# Side-chain replacements in a minibinder against Protein sidekick-1-like

The target is Protein sidekick-1-like, from Percomorphaceae.

Target sequence: MDERLMLREEAPSAPPKNIVASGRTNQSIMVQWQPPPEPQLNGVLRGYVLRYRLAGLPGDYQEKNISSPETNYCLLKDLIIWTQYQIQVAAFTGAGLGVYSSPVTEYTLQGGARGTV

Starting binder: QKFRFEADLPELIKLMREAIEEFAAEGKSAELAIKLERVNENGERETVELPKPPPKSGMSAEELIELGSDRLEQIAKFIDSLGGWHMRLEVREQ

All structures and binding effects described here are computed predictions, not measurements.

## K52L/F78Y/W85N

Q: Binder Lys52 hydrogen-bonds through its backbone to target Tyr107, Phe78 rests on target Leu54 and Ile80, and Trp85 covers target Leu57 and Pro58. What does K52L/F78Y/W85N do?

A: Predicted binding is much weaker, with no reliable placement of the binder, so the starting design remains the incumbent. Losing tryptophan's broad nonpolar face may contribute, but the replacements are not tested separately.

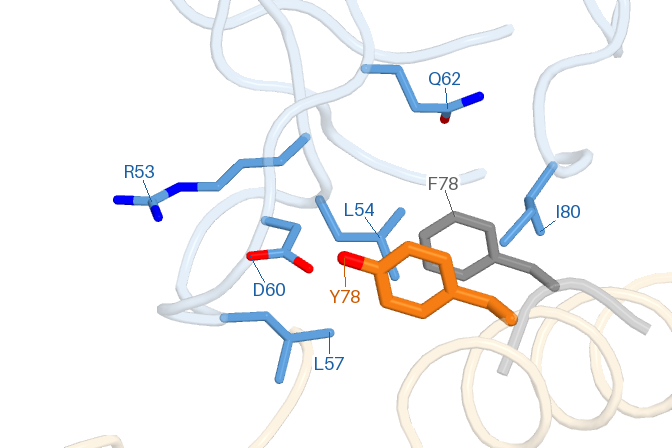
F78Y, with the old side chain gray and the new one orange, near target residues in blue, including Leu54 and Ile80. Each close-up shows one of several predicted models, with close polar atoms joined by dashes; only those that persist from model to model count as bonds in the text.

## Q74R

Q: In the binder's second helix, Gln74 touches target Ile80 and Ile81 and hydrogen-bonds to the latter's backbone. How does Q74R fare?

A: It makes predicted binding far weaker and leaves the docking uncertain. Long, charged arginine probably cannot reproduce glutamine's hydrogen bond while fitting beside two isoleucines.

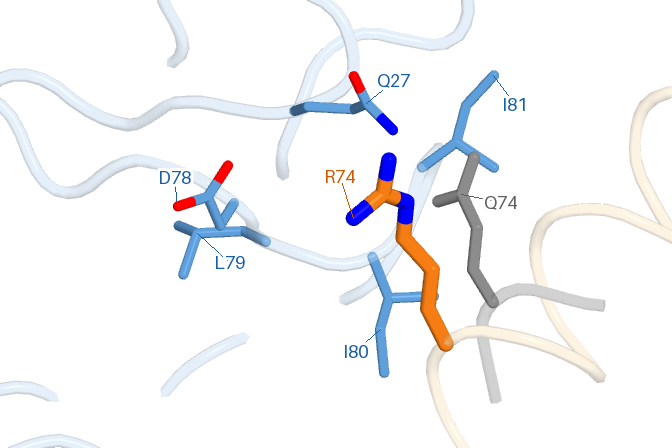
Q74R near target Leu79, Ile80 and Ile81.

## E46F/P54T/L82N

Q: Binder Glu46 grazes target Pro58, Pro54 lies against target Tyr107, and Leu82 meets target Asp60. What follows from E46F/P54T/L82N?

A: The design has much weaker predicted binding and no dependable pose. Threonine may loosen the proline-rich binder loop, though either other replacement could be responsible.

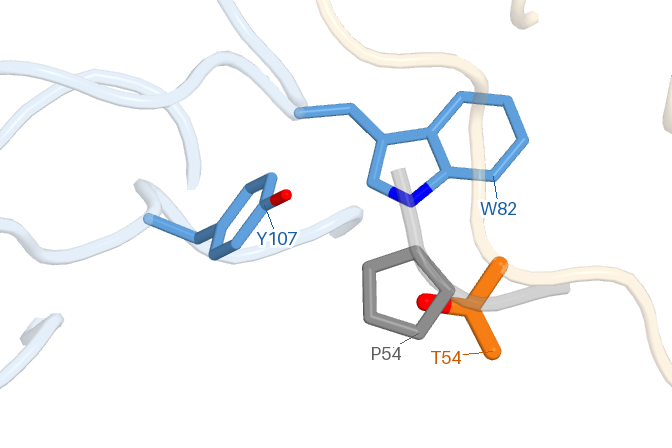
P54T laid onto the incumbent's pose, with target Trp82 and Tyr107.

## P53V

Q: Pro53, in that binder loop, sits against target Trp82. What happens with P53V?

A: Predicted binding becomes far weaker, and the new contacts cannot be established. Valine is also small and nonpolar, suggesting that proline's ring shape and backbone restraint are what matter.

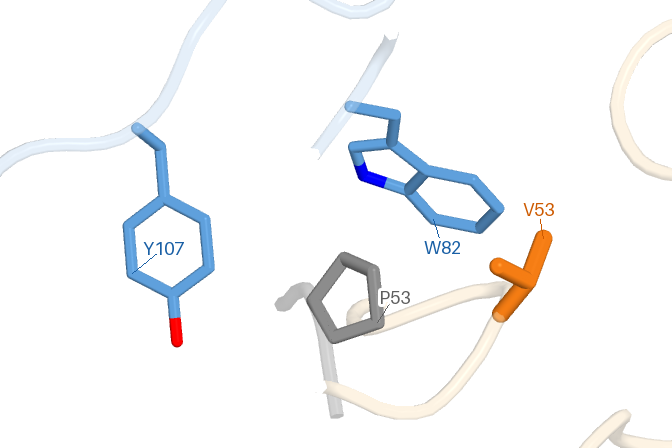
P53V superimposed on the incumbent's pose, with target Trp82 and Tyr107.

## L36M/V48R/L67A

Q: On the binder's strands, Leu36 skims target Leu57 and Val48 contacts target Gly56 and Leu57. Its helical Leu67 touches target Ile81, Trp82 and Gln110. What does L36M/V48R/L67A bring?

A: Much weaker binding is predicted, without a trustworthy arrangement of the chains. Adding charge at a nonpolar contact and shortening Leu67 are both plausible causes.

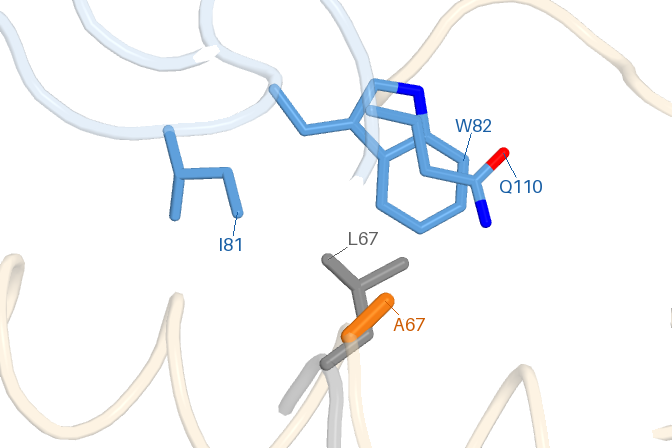
L67A beside target Ile81, Trp82 and Gln110.

## S57R

Q: Binder loop residue Ser57 makes no lasting target contact. What is the effect of S57R?

A: Predicted binding is stronger, and this design becomes the incumbent. Arginine finds no consistent partner on the target either, so contacts do not explain the gain.

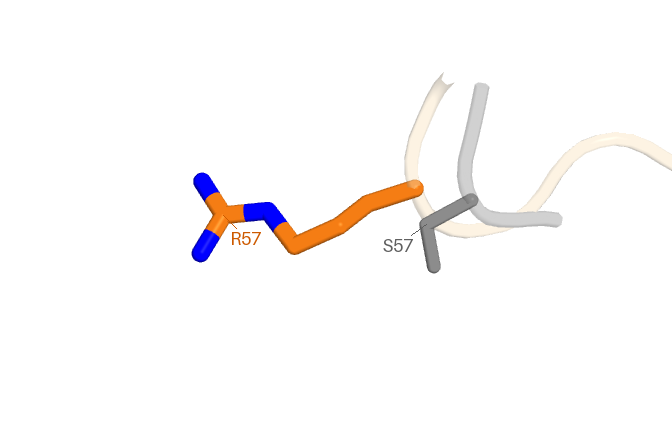
S57R, with no target residue close enough to draw.

## P54F

Q: Binder Pro54 leans on target Tyr107. How does P54F compare with the incumbent?

A: Its predicted binding is far weaker. Phenylalanine still meets Tyr107, but contacts shift elsewhere, and binder Trp85 loses a hydrogen bond to target Asp60. Proline probably shapes the loop in a way an aromatic ring cannot.

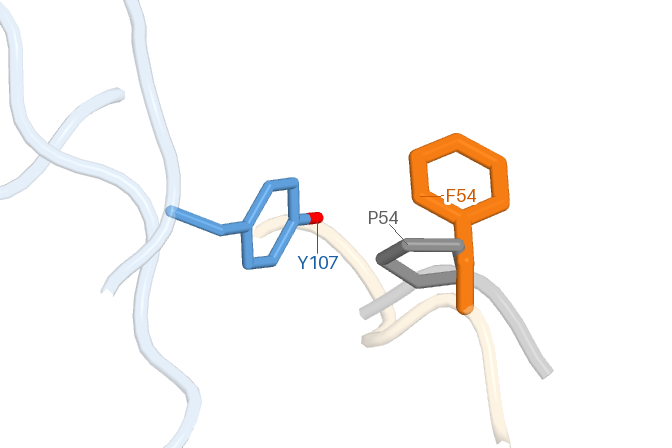
P54F beside target Tyr107.

## K52F

Q: Binder Lys52 uses its backbone to bond with target Tyr107. What comes of K52F?

A: The result is much weaker predicted binding and an unresolved pose. The backbone bond alone does not explain this. Both hydrophobic replacements tried here might disturb the loop, though only this one is tested alone.

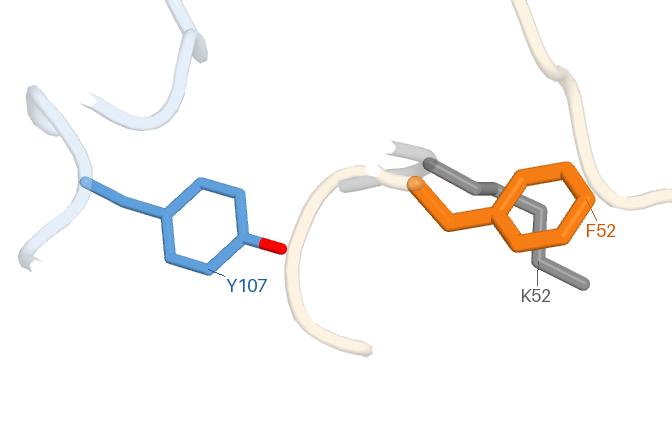
K52F near target Tyr107.

## F78V

Q: From the binder's second helix, Phe78 spans target Leu54 and Ile80. What does F78V change?

A: Binding is predicted to be far weaker, with no credible docking. Valine is probably too short to bridge these residues, and its branching suits helices poorly.

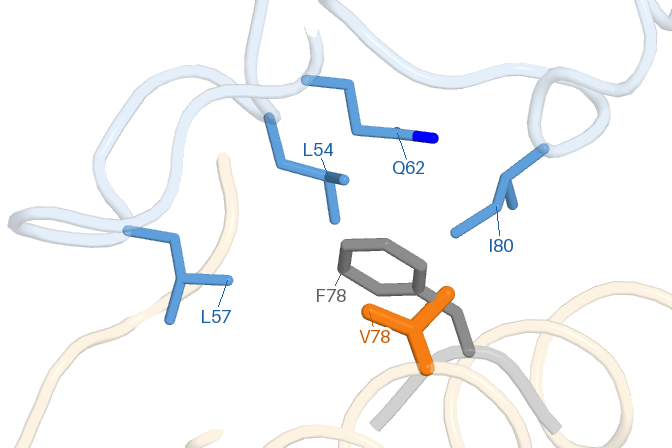
F78V with target Leu54, Leu57, Gln62 and Ile80.

## D70E/I75L/F78H

Q: Along the same helix, Asp70 brushes target Ile81, Ile75 contacts target Ile80, and Phe78 covers target Leu54 and Ile80. How does D70E/I75L/F78H fare?

A: Stronger predicted binding makes this the incumbent, with S57R retained. Binder Glu70 now rests on target Ile81, while Leu75 and His78 keep their predecessors' partners. Glutamate's reach, leucine's helix preference and histidine's flat ring may all suit the site, but none can be credited alone.

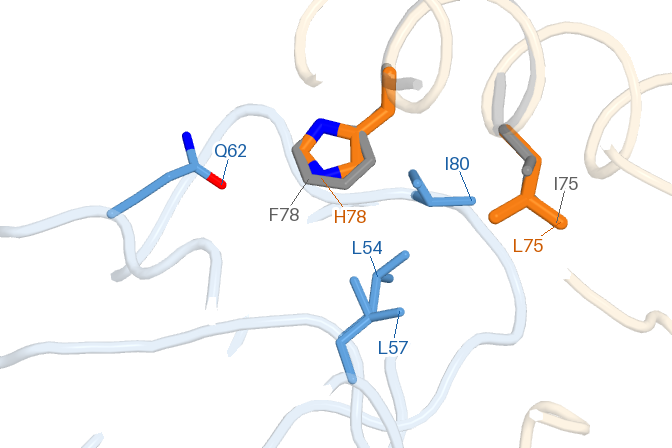
F78H and I75L with target Leu54, Leu57, Gln62 and Ile80.

## L36G/E46M/P51E

Q: Binder Leu36 and Glu46 lightly touch target Leu57 and Pro58, respectively, and binder loop residue Pro51 meets target Ala55 and Gln84. What happens with L36G/E46M/P51E?

A: Predicted binding is much weaker. Binder Glu51 gains a backbone hydrogen bond with target Gln84 but leaves Ala55. Binder Gly36 and Met46 lack stable target contacts, and Met59 loses target Trp82. Adding glycine and removing proline may make the binder too flexible.

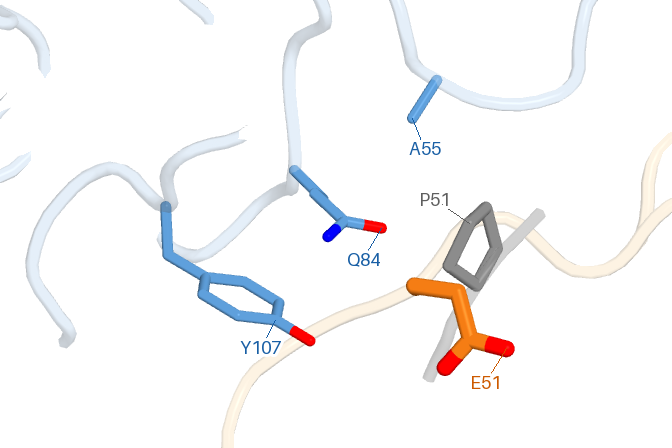
P51E near target Ala55, Gln84 and Tyr107.

## M87Q

Q: Met87, on the binder's fourth strand, has no regular target contact. What does M87Q do?

A: It yields far weaker predicted binding. Glutamine also stays off the target, and a new contact between binder Leu36 and target Leu57 offers no explanation. Methionine may support the binder's own fold.

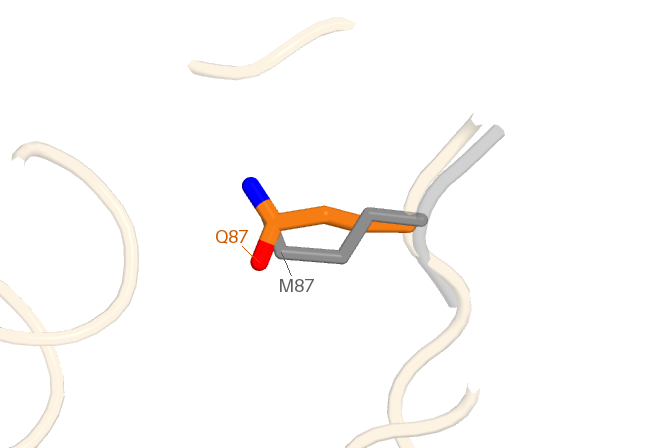
M87Q, with no target residue within drawing range.

## P54Y

Q: In the incumbent, Pro54 lies on target Tyr107. What follows from P54Y?

A: Predicted binding is weaker. The new tyrosine leaves Tyr107 and only grazes target Trp82 and Gln110. Binder Val48 gains target Pro58, while Met59 loses target Trp82. Again, the loop seems to need proline's restraint.

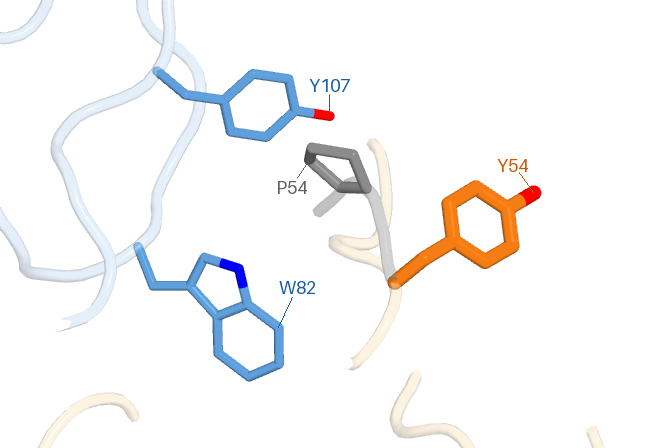
P54Y with target Trp82 and Tyr107.

## E46I

Q: Glu46, on the binder's third strand, just reaches target Pro58. How does E46I compare?

A: Predicted binding is essentially unchanged, and the incumbent stays. Isoleucine makes no persistent target contact, suggesting that this position contributes little.

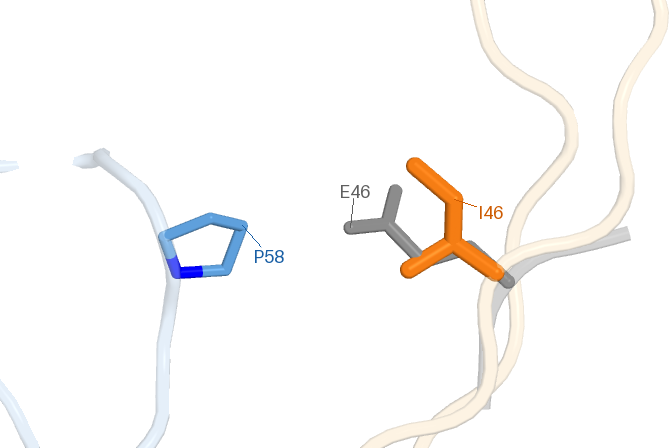
E46I near target Pro58.

## L50A

Q: Binder loop residue Leu50 has a glancing contact with target Ala55. What is the effect of L50A?

A: Much weaker binding is predicted. Binder Ala50, Leu36 and Pro51 now touch target Leu57, while binder Val48, Leu82 and Trp85 lose target Gly56, Asp60 and Leu57, respectively. Leucine's bulk may keep the surrounding interface aligned.

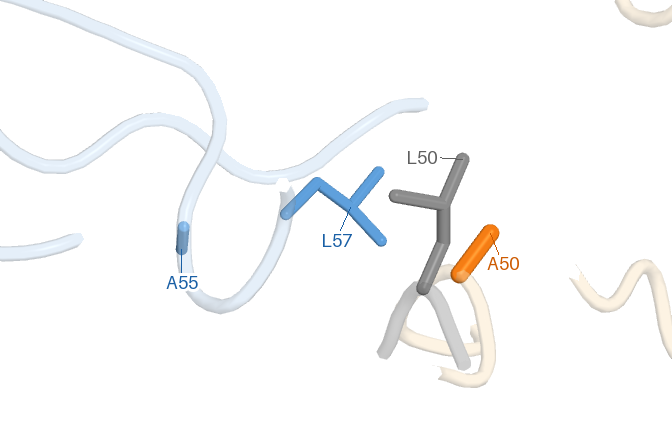
L50A beside target Ala55 and Leu57.

## A30V/K56P/G68H

Q: Binder Ala30, on the second strand, and Gly68, in the second helix, lack lasting target contacts, while loop residue Lys56 touches target Gln110. What does A30V/K56P/G68H bring?

A: Predicted binding is stronger, and all three replacements enter the incumbent. Binder Pro56 and His68 settle against target Trp82 as binder Met59 and Leu64 leave it, and Val30 stays off the target. Binder Pro54 and Arg57 gain backbone hydrogen bonds to target Trp82 and Gln110, respectively, and Leu75 reaches target Leu54. A stiffer loop and a closer fit around the tryptophan may explain the joint effect.

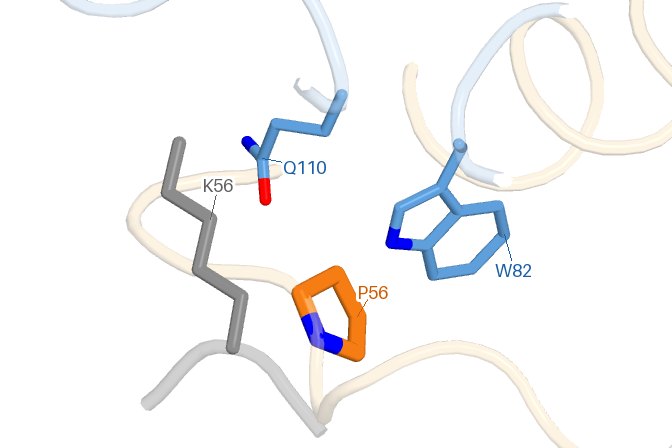
K56P with target Trp82 and Gln110.

## D8P/T47E/I79L

Q: Binder Asp8, in a loop, and Thr47, on a strand, have no consistent target partners, while helical Ile79 skims target Leu54. How does D8P/T47E/I79L fare?

A: Predicted binding holds about level, so the incumbent is kept. None of the new residues steadily engages the target. Binder Arg38 gains a salt bridge with target Asp60 and Leu75 loses target Leu54, changes that may offset each other.

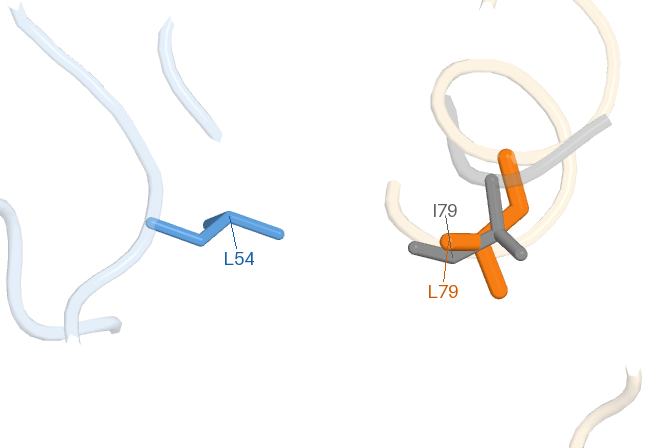
I79L near target Leu54.

## What the target wants from a binder

The best design combines S57R, D70E/I75L/F78H and A30V/K56P/G68H. Its interface is confidently modelled, and its predicted binding is far stronger than the starting design's.

Final binder: QKFRFEADLPELIKLMREAIEEFAAEGKSVELAIKLERVNENGERETVELPKPPPPRGMSAEELIELHSERLEQLAKHIDSLGGWHMRLEVREQ

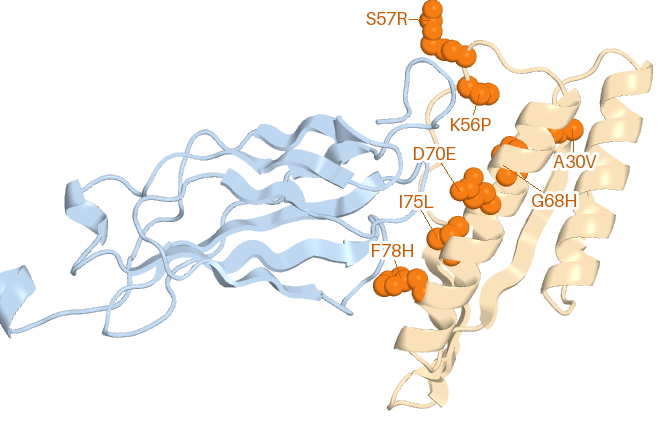
The final complex, with the target pale blue, the binder pale orange and side chains that differ from the start as orange spheres.

The predictions favor a proline-rich binder loop against target Trp82 and Tyr107. Single replacements support keeping binder Lys52, Pro53 and Pro54 and adding Arg57, whereas Pro56 and helical His68, both on Trp82, are supported only as part of a group.

They also favor a helix along target Leu54 and Ile80 through Thr83. Here the binder supplies nonpolar Leu67 and Leu75, the reach of Glu70, hydrogen bonds from Arg71 and Gln74, and a flat ring at position 78. Binder Val48, Pro51, Leu82 and Trp85 add largely nonpolar cover for the target loop from Ala55 to Asp60.

The predictions disfavor replacing binder Pro53 or Pro54, putting a bulky hydrophobic residue at 52 or arginine at 74, and shrinking 78 to valine. They also argue for keeping binder Leu50 and Met87, which appear to matter despite little or no direct target contact.